The target is the HTH HARE-type domain of the delta subunit of Bacillus subtilis DNA-directed RNA polymerase: MALVEIAHELFEEHKKPVPFQELLNEIASLLGVKKEELGDRIAQFYTDLNIDGRFLALSDQTWGLRSW

The starting design is a minibinder of 93 residues: SMYEEIKKFFIGLRDGLKELVYKLNSIEKEVKKKPPSIQRSYNQISTRVQTILQIVDYILDKGNMTLENLETLEKLYRREAKNLDELLVAVNN

Computed backbone of the complex, before any changes:
Amino acid sequence: MALVEIAHELFEEHKKPVPFQELLNEIASLLGVKKEELGDRIAQFYTDLNIDGRFLALSDQTWGLRSW
Amino acid sequence: SMYEEIKKFFIGLRDGLKELVYKLNSIEKEVKKKPPSIQRSYNQISTRVQTILQIVDYILDKGNMTLENLETLEKLYRREAKNLDELLVAVNN
């Protein structure tokens, strides 16, 4: 499963803006890995997040869904 | 080495992102006097710039310094630099 699909599910559950660092923490927790183990995937994850169209950058380094 | 050359480009990218942060900070007070649409644009650009900077810092520290990652993040940086230039025009009018 691509990390953006996990992120989408997390946003659906939270229903509120999430700081990018906390998004990474929660993804790592869901995958059962340390945040450091996401390192090789973070650039692609951000690229996917930015291109996808379902996600918006918000204030104070938070992200959310465009559908909100 | 190829590794050290790629690292120099990532450092240059980080420096460029820090300049964007500096510019954003310098207009913060003026942006608060502007219509909500300009404030939203400022917040979105600021969040994306800060996020890219966090990722570049992570890659320099622990990440995979590849040419592919460099090229992708450079494109995103250039997009935000253009977005900021356009915001600066709007804020100064």
């Amino acid at each position: 499963m691509a990390l953006v699909e996990i992120a989408h599910e997390l946003f659906e559950e939270h229903k509120k803006p999430v700081p990018f660092q906390e998004l990474l923490n929660e993804i790592a927790s869901l995958l059962g890995v340390k945040k450091e183990e996401l390192g090789d995937r973070i650039a692609q994850f951000y690229t996917d997040l930015n291109i996808d169209g379902r996600f918006l950058a918000l204030s104070d380094q938070t992200w959310g869904l465009r559908s909100w | 080495s190829m590794y050290e050359e790629i690292k120099k480009f990532f450092i240059g990218l980080r420096d460029g992102l820090k300049e964007l942060v500096y510019k954003l900070n310098s207009i913060e007070k003026e942006v608060k006097k502007k219509p909500p649409s300009i404030q939203r644009s400022y917040n979105q650009i600021s969040t994306r710039v800060q996020t890219i900077l966090q990722i570049v810092d992570y890659i320099l520290d622990k990440g995979n310094m590849t040419l592919e990652n460099l090229e992708t993040l450079e494109k995103l940086y250039r997009r935000e630099a253009k977005n900021l230039d356009e915001l600066l025009v709007a804020v100064n009018n």

The binder meets the target mainly through its second helix. The site runs from the target's strand residues A57, L58 and W63, across its hydrophobic F20, I42 and Y46, to an acidic edge where E36 and D40 flank G39. All structures and effects on binding described here are computed predictions, not laboratory measurements. Each mutant is made from, and compared with, the best design so far, called the template.

What does I55F do in the binder's second helix? It is predicted to weaken binding greatly. I55 nestles among the target's F20, I42 and Y46, whereas the mutant cannot be placed on the target with confidence. Phenylalanine is also hydrophobic, but its rigid ring is probably too bulky for this space.

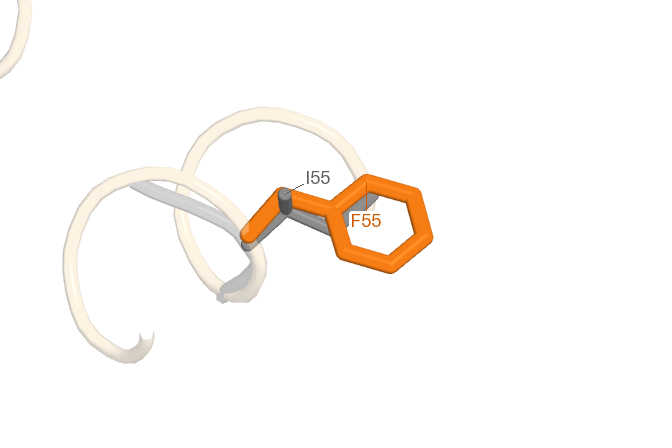
Close-up of I55F with the binders superimposed, the old side chain gray and the new one orange; target residues, in views that include them, are blue. Dashes in these pictures mark polar contacts in a single prediction; the text goes by what most predictions agree on, which may be fewer bonds.

How does T51L+Q54K fare on the same helix? The pair is expected to reduce affinity sharply. T51 touches the target's F20 and Y46 and hydrogen-bonds to W63, while the binder's Q54 bonds to the target's Q21 and Q61. The mutant has no reliable binding mode. Disrupting these polar pairings is a plausible cause, though neither substitution can be blamed individually.

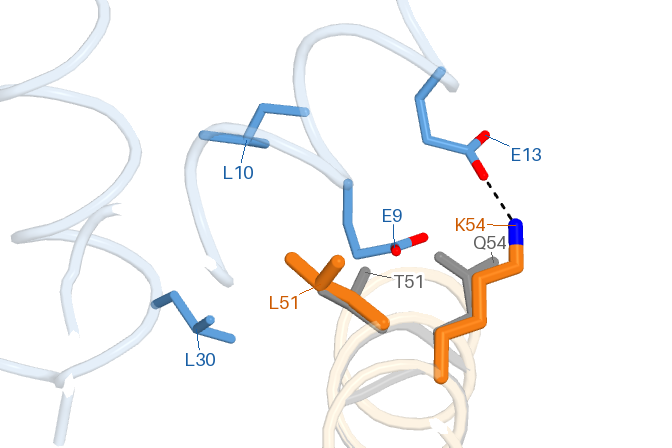
T51L+Q54K on superimposed binders, with target residues E9, L10, E13 and L30.

Does Q44R, earlier in that helix, make a difference? Predicted binding is about the same. Q44 only grazes the target's L56, A57 and L58. Arginine rests against A57, and the binder's K62 gains a salt bridge to the target's E36, yet these contacts bring no clear benefit. The starting design remains the template.

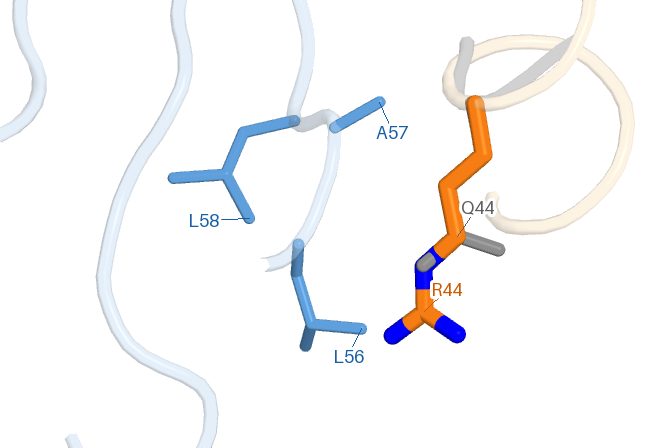
Q44R beside target residues L56, A57 and L58.

What happens with T47H, opposite the target's strands? It is predicted to impair binding severely. T47 fits against the target's A57, Q61 and W63 and hydrogen-bonds to the backbone of L58 and Q61. With histidine, the binder docks differently, and H47 bonds to the target's E5. The ring probably cannot reproduce threonine's close fit to the backbone.

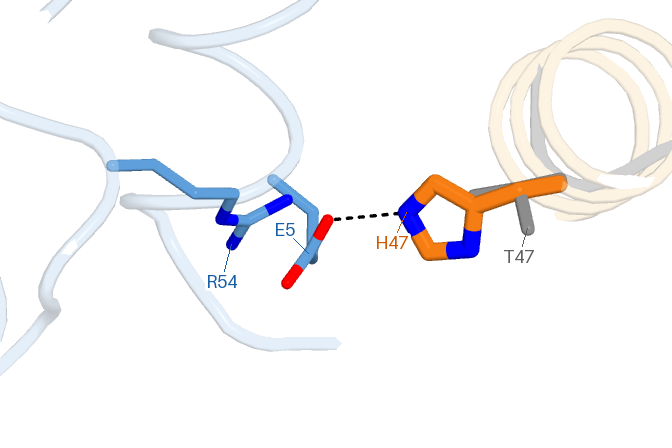
T47H on superimposed binders, with target residues E5 and R54.

What about Y58F, toward the far end of the second helix? It is expected to enhance affinity, and this mutant becomes the template. Y58 hydrogen-bonds to the backbone of the target's E36 and touches G39 and I42. Phenylalanine gives up the bond but lies against K35, E36, G39 and I42. The binder's I59 and K62 also gain contact with the target's I42 and E36, respectively. Removing the hydroxyl may let this end of the helix settle more snugly.

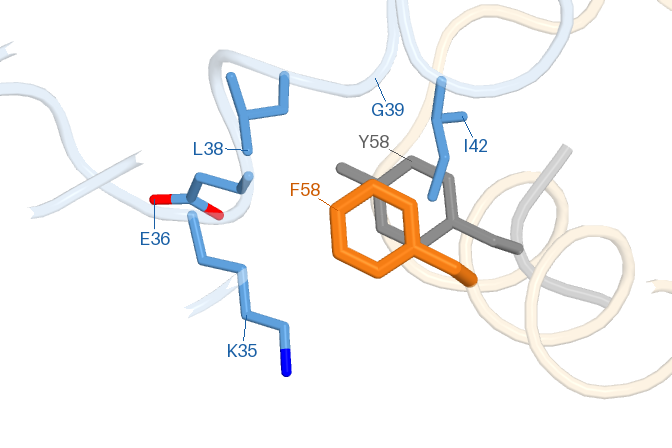
Y58F among target residues K35, E36, L38, G39 and I42.

How does N64R, in the loop after that helix, compare? It is expected neither to help nor to hurt, and is set aside. A hydrogen bond to the target's D40 becomes a salt bridge with the same residue. The exchange may be worth little because water competes for charged groups at an interface's edge.

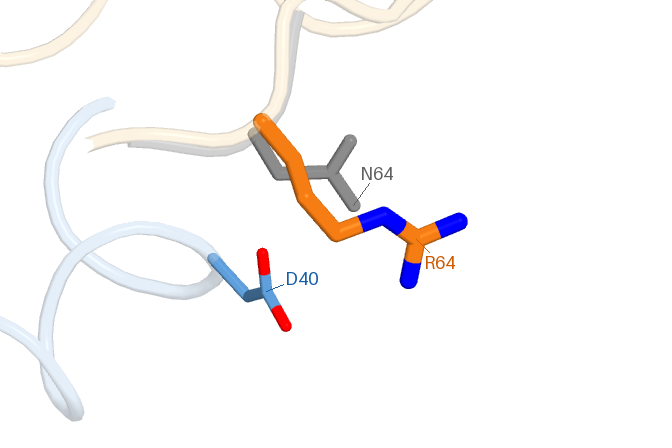
N64R with target residue D40.

What is the effect of I59Y+N69S, in the second and third helices? The pair is predicted to strengthen binding, and both substitutions join the template. Where I59 touches the target's I42, tyrosine lies over G39 and A43 and hydrogen-bonds to their backbone. Such small residues leave a shallow surface that may suit a flat ring. Binder position 69 trades contact with A43 for a hydrogen bond to the target's D40, which also gains a bond from the binder's T66 and loses the one from N64. The credit belongs to the pair.

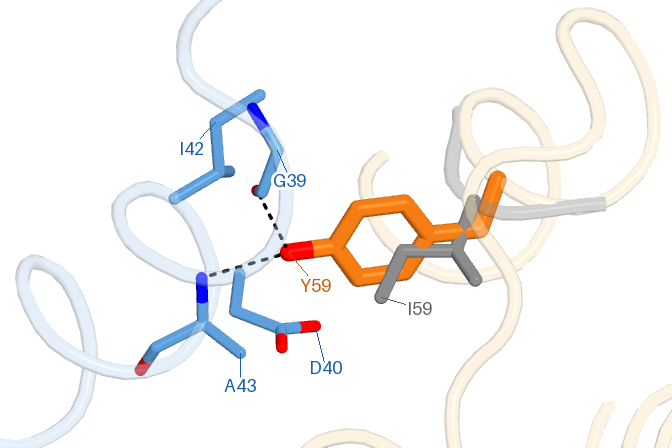
I59Y with target residues G39, D40, I42 and A43.

Does Q54L+T66R shift the balance? Predicted affinity is essentially unchanged, so the template stays. L54 replaces hydrogen bonds to the target's Q21 and Q61 with nonpolar contact against F20 and Q21. In the binder's loop, R66 turns a hydrogen bond to the target's D40 into a salt bridge. Each exchange may be neutral, or they may cancel.

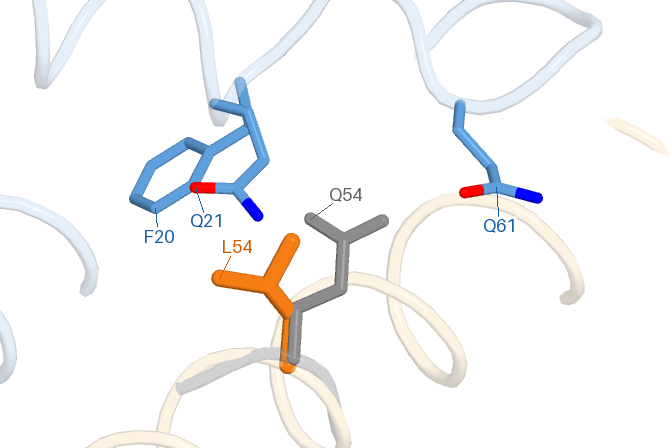
Q54L with target residues F20, Q21 and Q61.

What follows from I55W+K62Y, both in the second helix? This mutant is expected to hurt binding badly. In the template, I55 sits against the target's F20, I42 and Y46, and K62 leans on the target's E36. Afterward, no dependable complex emerges. Crowding by tryptophan would agree with I55F, although K62Y may contribute.

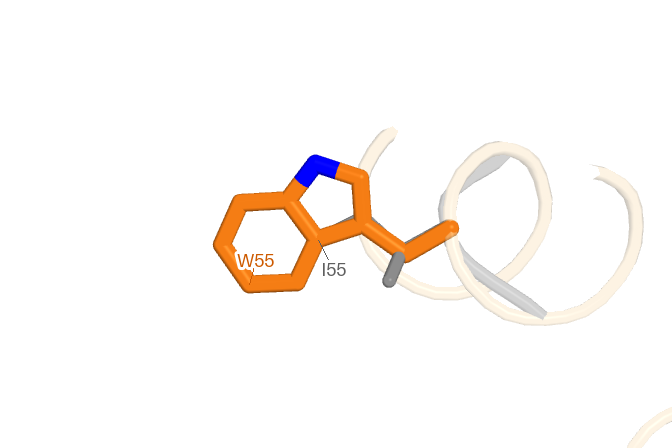
Close-up of I55W with the binders superimposed.

How does the design respond to Y59F? Binding is predicted to hold steady, and tyrosine is retained. Phenylalanine loses the hydrogen bonds to the backbone of the target's G39 and A43, and rests on G39 and I42. This suggests that the ring matters more here than the hydroxyl.

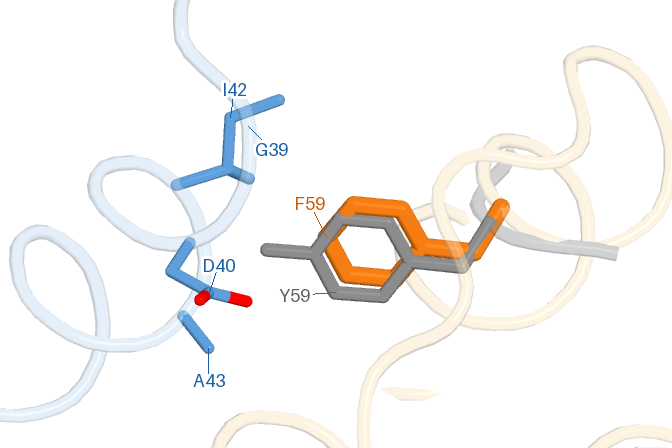
Y59F with target residues G39, D40, I42 and A43.

Where does I55Y lead? It is expected to reduce affinity greatly. Isoleucine's fit against the target's F20, I42 and Y46 gives way to an uncertain placement of the whole binder. As with phenylalanine, the likely problem is an aromatic ring in a space suited to something smaller.

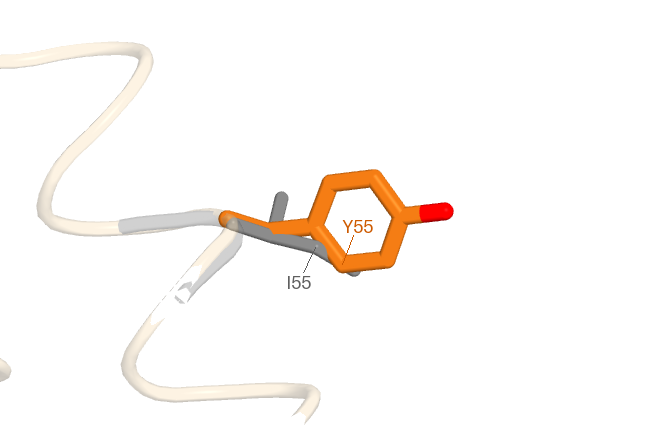
Close-up of I55Y with the binders overlaid.

What does N64L do in the loop? It is predicted to improve binding slightly and is carried forward. In this template, N64 only brushes the target's E36 and D40. Leucine makes fuller contact with E36, perhaps along the nonpolar stem of that side chain. Elsewhere, the binder's Y59 reaches the target's I42, while its R48 and T72 lose contact with the target's A57 and A43, respectively.

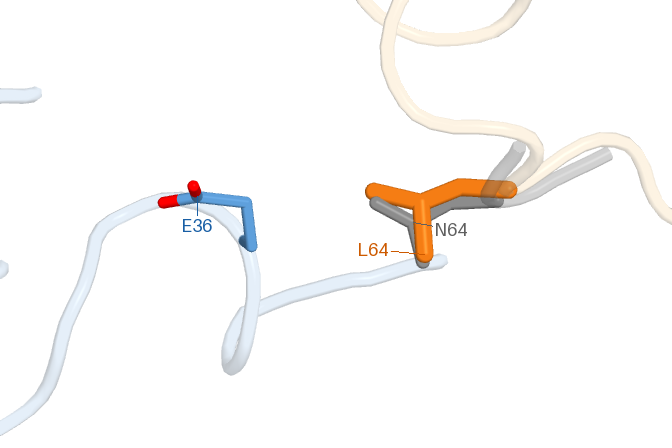
N64L beside target residue E36.

Does Q50H, in the second helix, alter anything? Expected affinity stays level, and the substitution is not kept. Glutamine and histidine both lie against the target's Q61, so either polar side chain seems able to supply this contact.

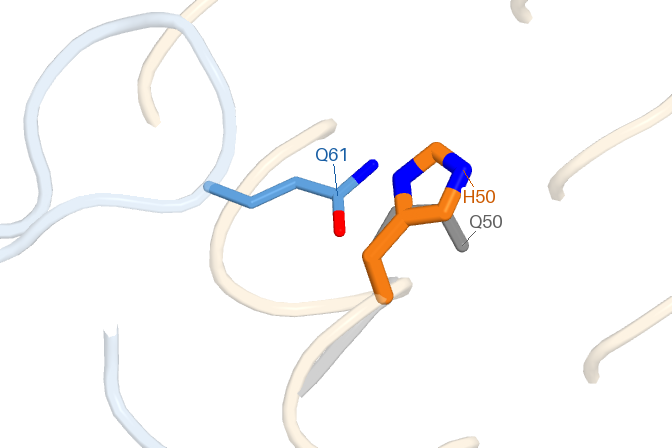
Q50H beside target residue Q61.

How does T47A turn out? It is predicted to weaken binding drastically. Alanine has no hydroxyl to bond with the backbone of the target's L58 and Q61, and it scarcely reaches those residues or A57. The binder's N43, Q44 and R48 also lose their respective contacts with the target's S59, A57 and W63. Since histidine fares poorly too, threonine appears to anchor this region through both its shape and its hydrogen bonds.

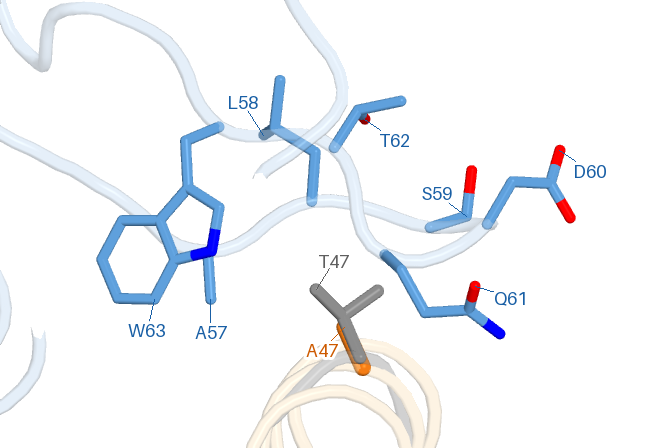
T47A with the target stretch from A57 to W63.

What comes of Y59L+L64N? The pair is expected to reduce affinity. L59 merely skims the target's G39 and D40, giving up tyrosine's backbone bonds and its coverage of G39, I42 and A43. The restored N64 bonds to the backbone of the target's E36 and touches G39. Because N64L brings only a slight gain, reversing it probably explains just part of the decline, with the missing ring accounting for the rest.

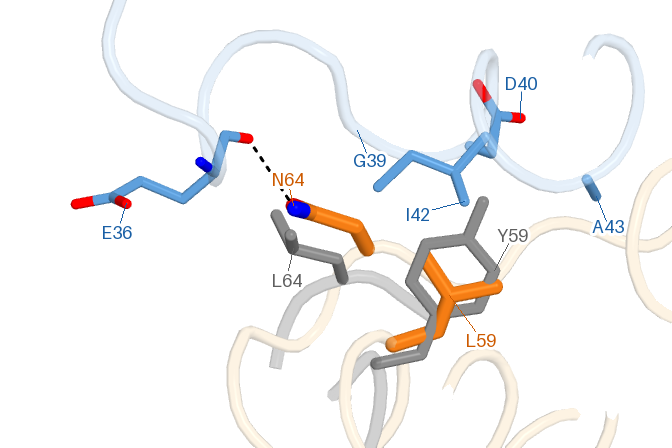
Y59L+L64N with target residues E36, G39, D40, I42 and A43.

And Y59R, near the target's acidic edge? This substitution is predicted to impair binding severely. Tyrosine covers the target's G39, I42 and A43, but the arginine mutant finds no convincing docked position. A flexible, charged side chain may be a poor match for that uncharged patch, despite the acidic residues nearby.

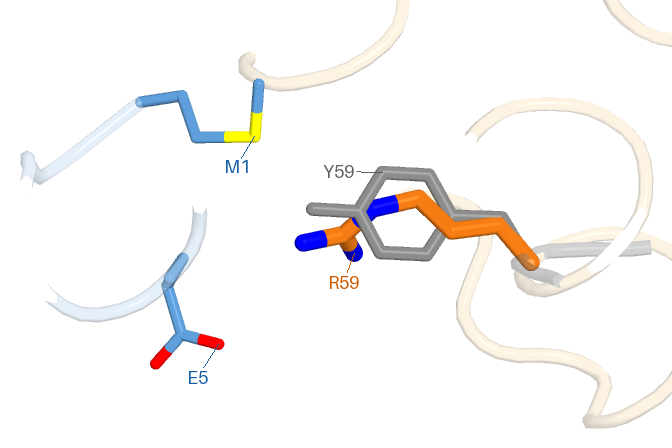
Y59R on superimposed binders, with target residues M1 and E5.

What is the result of I55L? Predicted binding is about equal to the template's, and isoleucine stays. Leucine keeps contact with the target's F20 and Y46 but not I42, and the binder's T51 loses its hydrogen bond to the target's W63. The contacts do not explain why these losses cost so little, but the result fits a preference for aliphatic side chains of this size.

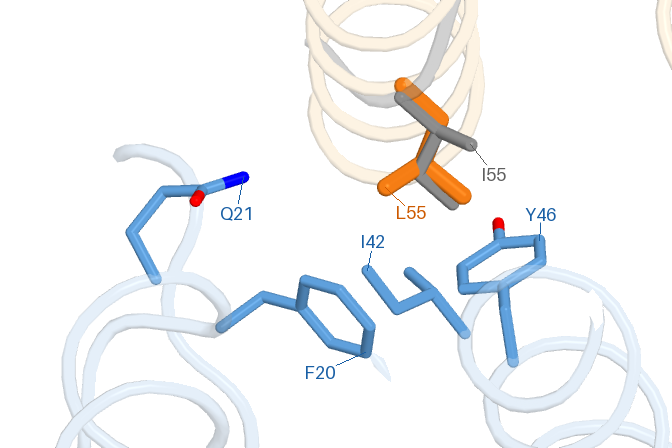
I55L with target residues F20, Q21, I42 and Y46.

The best design overall carries Y58F+I59Y+N64L+N69S. It has a confidently modelled interface and is predicted to bind far better than the start: SMYEEIKKFFIGLRDGLKELVYKLNSIEKEVKKKPPSIQRSYNQISTRVQTILQIVDFYLDKGLMTLESLETLEKLYRREAKNLDELLVAVNN

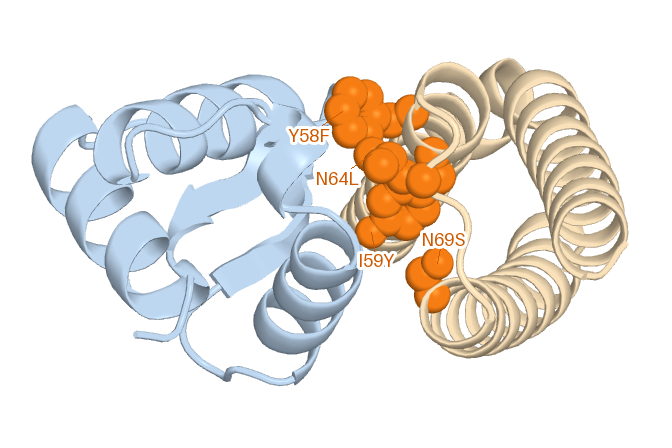
The whole final complex, with the target pale blue, the binder pale orange and the side chains that differ from the start as orange spheres.

The predictions favor a binder whose interface rests on positions 47, 55, 58 and 59 of one helix. At 47 they favor threonine, hydrogen-bonded to the backbone of the target's L58 and Q61. At 55 they favor isoleucine or leucine against the target's hydrophobic patch around F20 and Y46. Position 58 does better with phenylalanine than tyrosine, while 59 accepts either ring over the target's G39 and I42. Leucine at loop position 64 adds a little beside the target's E36. The binder's S69 has no separately established benefit and makes no notable contact in the final model.

The changes to avoid, by these predictions, are alanine or histidine at 47, aromatic rings at 55, arginine and probably leucine at 59, and the combination T51L+Q54K. Arginines near the target's D40, at 64 or 66, form salt bridges without evident gain. At that acidic edge, the predictions favor close-fitting hydrophobic and aromatic side chains over added positive charge.